Researcher: The target is a secreted protein from Pucciniales, possibly just one domain of it.

Target sequence: MSFQVGKIYSLACLAALILSLPSSLKAGLEVKVFPNNKFCLVVPKYPNTKIGDSEYSGGTTVWCRRNITSQGSTGHFNDGFWTRANLSYPKMGVVQITGCINPYACDRLNPHDDGGQYDSNGGQSGSGNPAGSFCSPYGSYVQLIEPSARRACIRCCTNPADCDTSHDTQGCKAAIPGDYYGCE

Starting minibinder: DARKRAAFREMFEKHKLPVTEEQLRTWSLDMLEFLFFERMGLSVDLKGGDGIDSDSYRAFEKEFKEAVARQ

Computed backbone of the complex, before any changes:
Amino acid sequence: MSFQVGKIYSLACLAALILSLPSSLKAGLEVKVFPNNKFCLVVPKYPNTKIGDSEYSGGTTVWCRRNITSQGSTGHFNDGFWTRANLSYPKMGVVQITGCINPYACDRLNPHDDGGQYDSNGGQSGSGNPAGSFCSPYGSYVQLIEPSARRACIRCCTNPADCDTSHDTQGCKAAIPGDYYGCE
Amino acid sequence: DARKRAAFREMFEKHKLPVTEEQLRTWSLDMLEFLFFERMGLSVDLKGGDGIDSDSYRAFEKEFKEAVARQ
């Protein structure tokens, strides 16, 4: 009798916890795009971080508008993060927010950062950046923050093909067409 | 919660917007609100930043409050 009871219990407890989750539950970070300014965005986990420097396991979190939470959210934007924005429905199964931000309303951001992209479908494996992240509503998303341009955008899509991830270096205007006038 | 769901049912019926009984029963109230705006085709303009400055949202809020009161 040489099996270590502690190891067996640890594996059994972890397996039981995993198996008890509903199969439809998503485990990743949840972004939100709802009317009434109910939003949650992926941001770097640590202060003053460029988006590109956060793209590793454990390098990201979710922040929400004050009084809003989501799965995995850990903080709130200061009031006035969106300085001007529009929520719209460019087609059936697609919702987006496009507009201007105050990058200083979120201390996770580096205000001199040219920006970067988070999404649910990126990378060669298609697992997302951060992996497993998703949007409510619809499930798929593409999100860009361009702090130095004072610009941000997010699109959520039922069909992942409508959330094109190929414009990550071209910014919000290319990736998610919308109203961005006067951000600077 | 049950009164708010009944209010959404009334509003979907009044505006002749498609919704299922499963959606009305099981979706979160935030998802029902989202569905209402989507079906109505109501964009939201955030001109004052994080505040609510949309005429469409103010109109929704008024109608929803009145509908809840009728339940």

Modeller: All structures and binding outcomes here come from computation, not measurement.

Researcher: Take Glu33Pro with Leu46Lys. The binder's Glu33, in helix 3, grazes target Pro35 and Asn36. Its strand residue Leu46 rests on target Asn37 and Ala85, pairing backbones with Ala85. Is this variant likely to be stickier?

Modeller: No, likely far less sticky, and it cannot be placed reliably on the target. Proline may disrupt the helix, and lysine puts a charge where a nonpolar side chain sat.

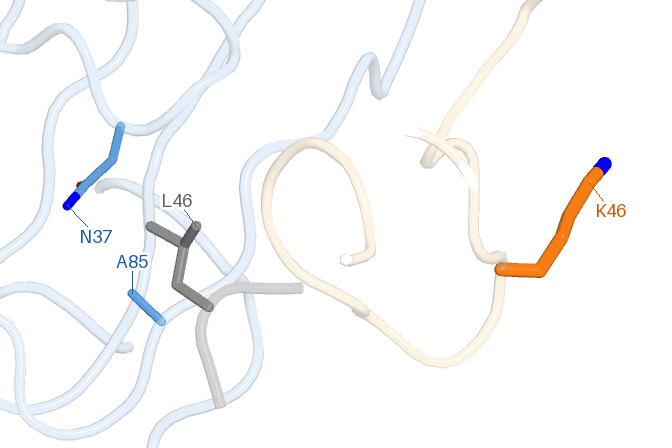
Leu46Lys laid onto the earlier pose near target Asn37 and Ala85, with the old side chain gray, the new one orange and target residues blue. In every panel, a dashed line is a polar contact in that particular model; the text counts only contacts that most of the models share.

Researcher: What is the net effect of Ser43Thr with Leu46Phe? The binder's Ser43, in the loop before that strand, lies against target Ser88.

Modeller: A large predicted gain in binding, making this the incumbent. Thr43 still meets target Ser88, while Phe46 keeps leucine's contacts and adds target Leu87 and Ile97. The binder's Gly48 gains a backbone hydrogen bond with target Thr83, though its Glu38 loses a bond to target Tyr138. The ring plausibly fills a hydrophobic patch and steadies the strand pairing, but threonine may contribute too.

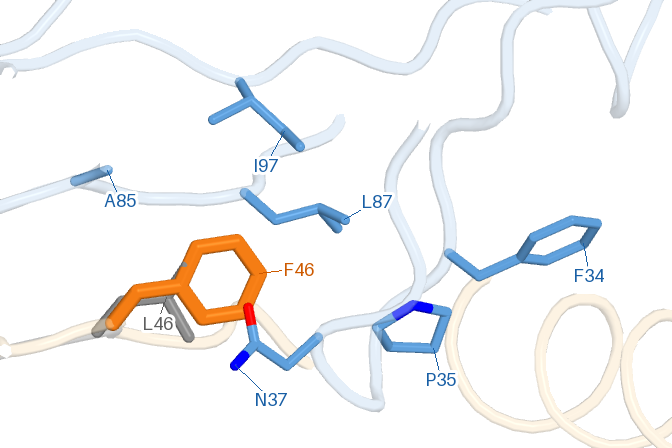
Leu46Phe with target Asn37, Ala85, Leu87 and Ile97.

Researcher: Could you estimate whether Glu33Thr with Val44Met strengthens, weakens or preserves binding? In the incumbent, Glu33 hydrogen-bonds to target Asn36, and the strand's Val44 touches target Pro35 and bonds through its backbone to Asn86 and Leu87.

Modeller: Weakens it greatly, by this estimate, with no dependable bound structure. Threonine may be too short to replace glutamate, and methionine lacks the branching that suits valine to a strand.

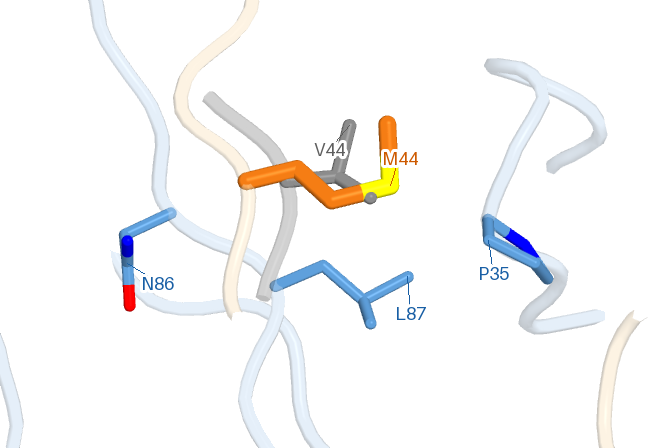
Val44Met with target Pro35, Asn86 and Leu87.

Researcher: I'm planning Phe34Arg with Thr43Leu, which replaces the contact with target Ser88. The binder's Phe34, in helix 3, sits among the target's own Phe34, Pro35, Tyr89, Val95, Pro137 and Tyr138. What happens to binding?

Modeller: Predicted binding decreases sharply, and the docking becomes uncertain. A long, positive side chain may fit poorly among those rings, though leucine could share the blame.

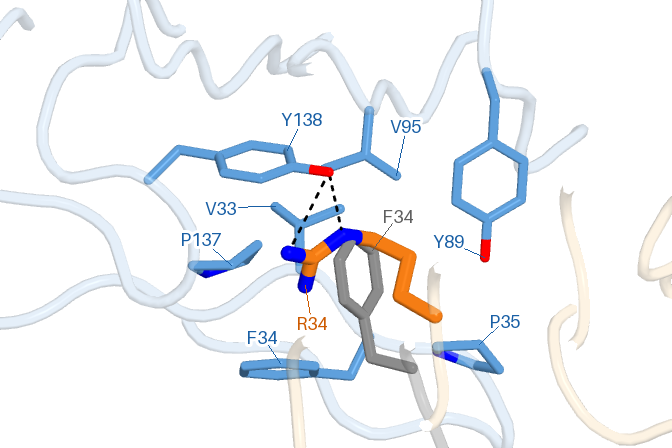
Phe34Arg with target Phe34, Pro35, Tyr89 and Tyr138.

Researcher: Are Pro18Glu and Met31Gln likely to make the binder stickier? Its loop residue Pro18 has no lasting target contact, while Met31, in helix 3, leans on target Phe34 and Pro137.

Modeller: No, likely much less sticky. Glu18 stays clear of the target, and Gln31 only skims target Phe34. The binder's Phe37 gains target Tyr89, but its Gly48 loses the bond to target Thr83. A polar amide probably suits this greasy spot poorly.

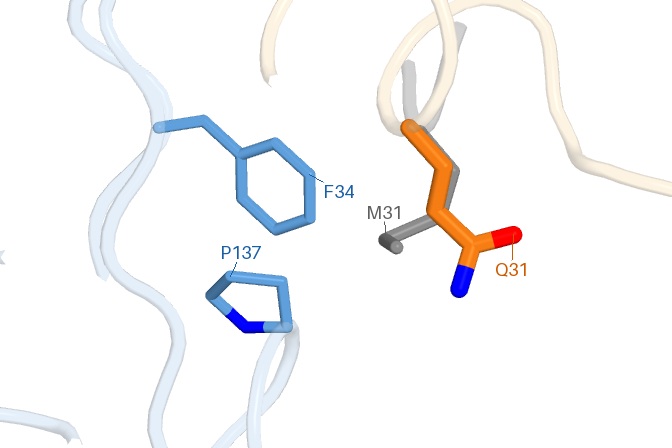
Met31Gln with target Phe34 and Pro137.

Researcher: What is the net effect of pairing Met31Gln with Ser56Ala instead? The binder's Ser56, in helix 4, keeps no regular contact with the target.

Modeller: A large net loss in modelled binding. Neither new residue holds a contact, and the binder's Gly48 again lets go of target Thr83. Two losses with different off-interface partners suggest that methionine's packing matters.

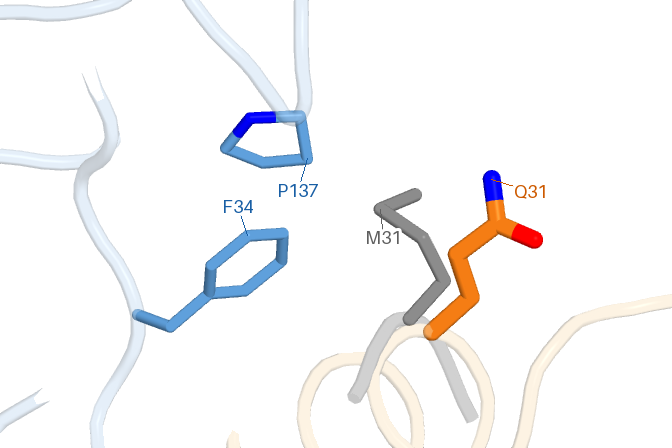
Met31Gln alongside target Phe34 and Pro137.

Researcher: What is your estimate for Asp45Phe with Ile52Leu? The binder's Asp45, on the strand, hydrogen-bonds to target Asn86, and its loop residue Ile52 rests on target Asn36 and Asn37.

Modeller: Binding weakens, by this estimate. Leu52 keeps the same neighbours, while Phe45 lies on target Arg84 and Asn86 without the hydrogen bond. The binder's Thr43 leaves target Ser88, and its Val44 loses the bond to target Asn86. Despite gains at target Tyr89 and Tyr138, this polar stretch may prefer a hydrogen-bonding partner.

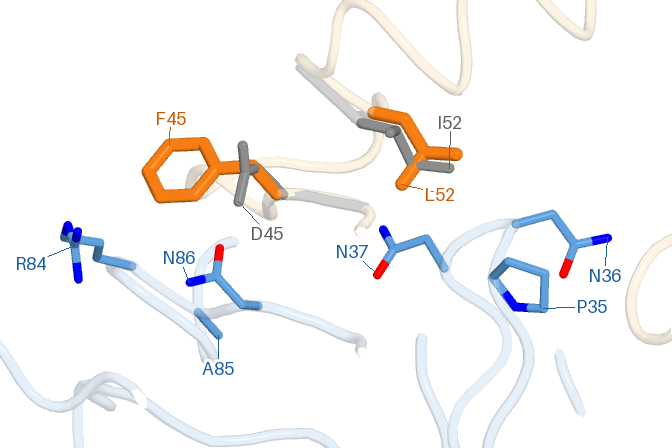
Ile52Leu and Asp45Phe with target Asn36, Asn37, Arg84 and Asn86.

Researcher: Suppose I introduce Asp30Ile and Phe46Ile. The binder's Asp30, in helix 3, forms a salt bridge with target Lys38, and its Phe46 covers target Asn37, Ala85, Leu87 and Ile97. What happens?

Modeller: Predicted binding falls steeply, leaving no trustworthy placement. Isoleucine cannot form the salt bridge or match the ring's reach, and either could be the cause.

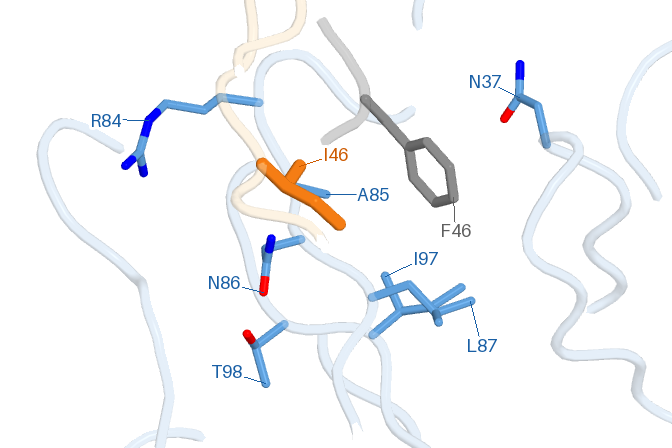
Phe46Ile laid onto the earlier pose near target Asn37, Ala85, Leu87 and Ile97.

Researcher: Is Glu33Phe with Tyr57Lys likely to be stickier? Both Glu33 and helix 4's Tyr57 touch target Asn36, the glutamate with a hydrogen bond.

Modeller: No, likely far less sticky. Phe33 lies against target Pro35 and Asn36, and Lys57 bonds to target Asn37. Other contacts appear, but the binder's Val44 loses its bond to target Asn86 and its Phe46 leaves target Asn37. These may be poor replacements for the original grip on target Asn36.

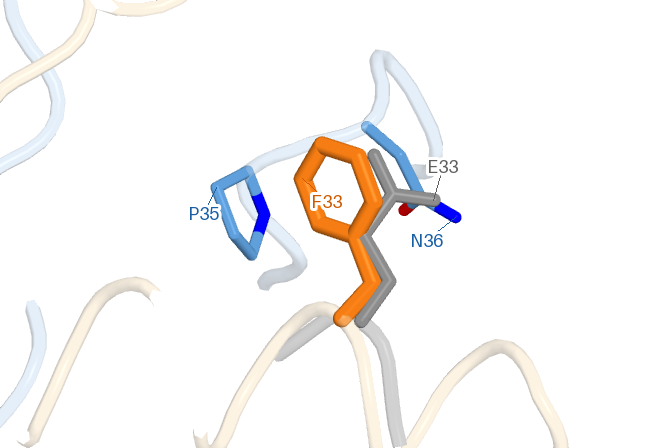
Glu33Phe with target Pro35 and Asn36.

Researcher: What is the net effect of Glu33Lys with Phe37His? Glu33 bonds to target Asn36, and the binder's Phe37, also in helix 3, sits on target Pro35.

Modeller: A large predicted loss. Lys33 touches target Asn36 without bonding, and His37 meets target Pro35 and Tyr89. The binder's Glu38 gains bonds to target Gly93 and Tyr138, while its Val44 loses the one to target Asn86. Reversing the charge near target Lys38 may hurt, as may a more polar ring.

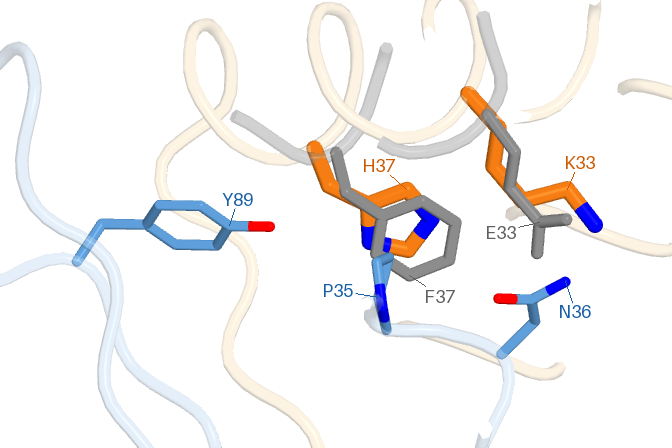
Phe37His and Glu33Lys with target Pro35, Asn36 and Tyr89.

Researcher: And your estimate for Glu33Lys with Phe37Gln, at those same contacts with target Asn36 and Pro35?

Modeller: Binding weakens greatly, by this estimate, and no convincing complex emerges. Glutamine offers no ring to stack on proline, which may compound any cost of the lysine.

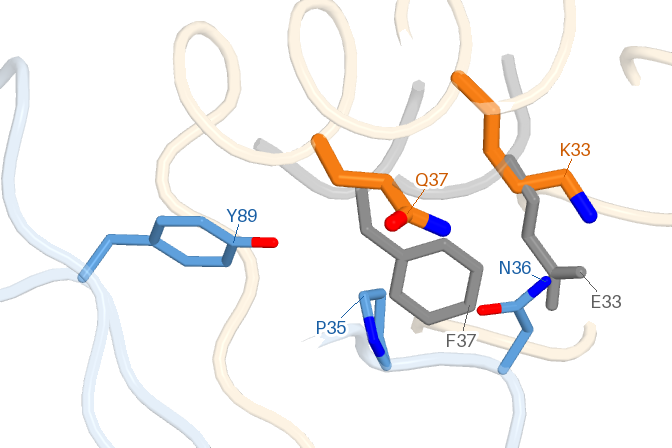
Phe37Gln and Glu33Lys with target Pro35, Asn36 and Tyr89.

Researcher: I'm planning Glu33Lys with Phe34Trp, changing the ring that sits beside target Tyr89 and Tyr138. What happens to binding?

Modeller: It drops heavily in the prediction, again without a reliable placement. Tryptophan may be too bulky, but Lys33 has lost in every pairing, so I cannot separate them.

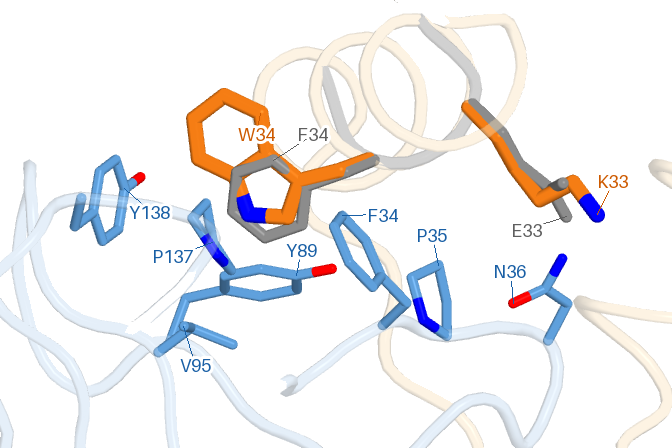
Phe34Trp and Glu33Lys laid onto the earlier pose near target Pro35, Asn36, Tyr89 and Tyr138.

Researcher: Are Asp30Glu and Glu33Arg likely to make it stickier? These change the partners of target Lys38 and Asn36.

Modeller: No, likely much less sticky. Glu30 keeps the salt bridge and bonds to target Asn36, which Arg33 only brushes. Contacts shift along the helix, with the binder's Met31 leaving target Phe34 and Pro137, and its Phe34 leaving target Tyr89. A positive charge at position 33 again looks unfavourable, though the longer acid might also displace the helix.

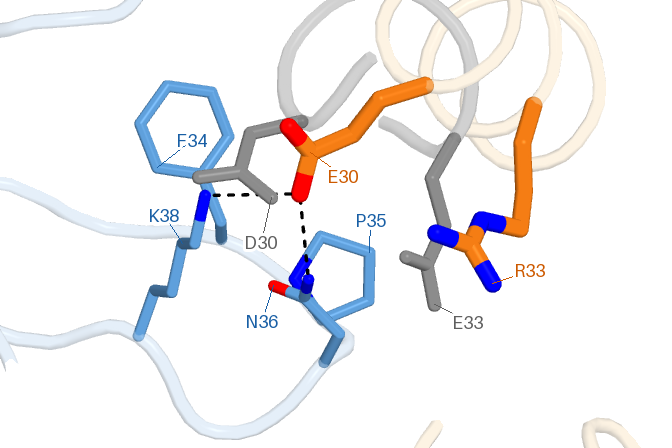
Asp30Glu and Glu33Arg with target Asn36 and Lys38.

Researcher: What is the net effect of Leu42Phe with Phe46Leu? The binder's loop residue Leu42 bonds through its backbone to target Tyr89, and the second change removes the ring beside target Leu87.

Modeller: A large net loss in predicted binding. Phe42 hardly reaches target Tyr89. Leu46 retains target Ala85 and Ile97 but drops Asn37 and Leu87, and the binder's Val44 leaves target Pro35. This supports a need for the ring at 46, without isolating it.

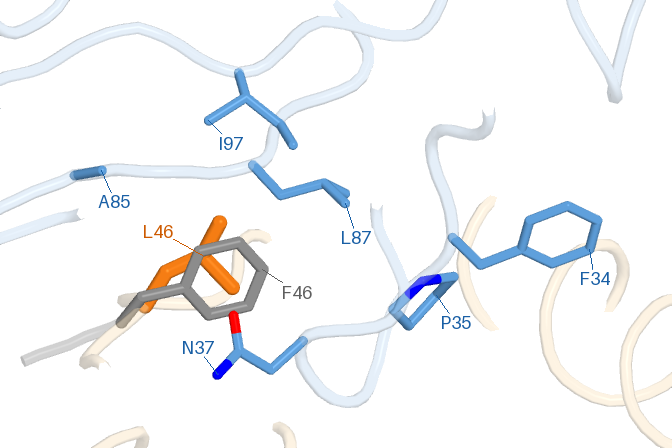
Phe46Leu with target Asn37, Ala85, Leu87 and Ile97.

Researcher: Would you estimate that Phe34Asp with Lys47Gly strengthens, weakens or preserves binding? The binder's Phe34 occupies that ring-lined site, and its loop residue Lys47 just grazes target Trp82 and Thr83.

Modeller: Strengthens it, by this estimate, so this becomes the incumbent. Asp34 still touches target Phe34 and Pro35, gives up Val95 and Pro137, and hydrogen-bonds to Tyr89 and Tyr138. Gly47 remains peripheral. The binder's Trp27 gains target Pro137, its Met31 gains target Ser136, and its Asp30 bonds to target Asn36, although the strand loses a bond to target Asn86 and contact with Ile97. The tyrosine hydroxyls probably welcome a small hydrogen-bond acceptor, which neither arginine nor tryptophan provides. Glycine may also help by letting the loop turn.

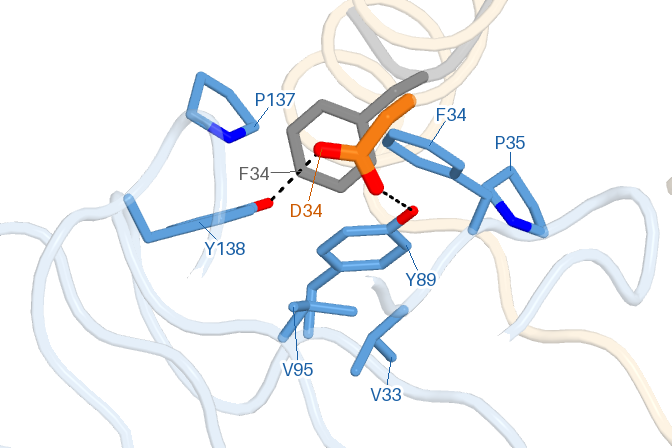
Phe34Asp with target Phe34, Pro35, Tyr89 and Tyr138.

Researcher: Which design is best overall?

Modeller: That one, carrying Phe34Asp, Ser43Thr, Leu46Phe and Lys47Gly. Its interface is confidently modelled, and it is predicted to bind far better than the start.

Final sequence: DARKRAAFREMFEKHKLPVTEEQLRTWSLDMLEDLFFERMGLTVDFGGGDGIDSDSYRAFEKEFKEAVARQ

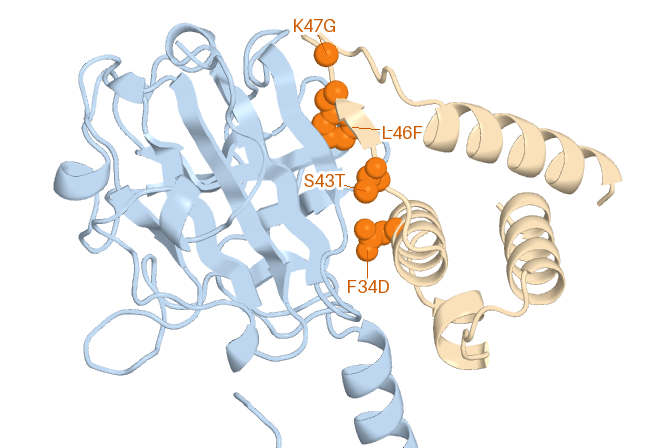
The final complex, with the target pale blue, the binder pale orange and side chains that differ from the start as orange spheres.

Researcher: What does this target want from a binder?

Modeller: The predictions favor a helix and a strand working together. On the binder's helix, they favor Asp30 against target Lys38, nonpolar Met31 on target Phe34 and Pro137, Glu33 beside target Asn36, a small acid at 34 for target Tyr89 and Tyr138, and aromatic Phe37 on target Pro35.

Along the strand, they favor the binder's Val44, Phe46 and Gly48 pairing backbones with target Leu87, Ala85 and Thr83, with a ring at 46 and polar Asp45 facing target Asn86. The binder's Ile52 and Tyr57 cover target Asn36.

They disfavor glutamine at binder position 31, replacing Glu33 (notably with a positive charge), long or bulkier residues at 34, polar residues at 37, and giving up the ring at 46. Since every change came paired with another, these preferences remain inferences.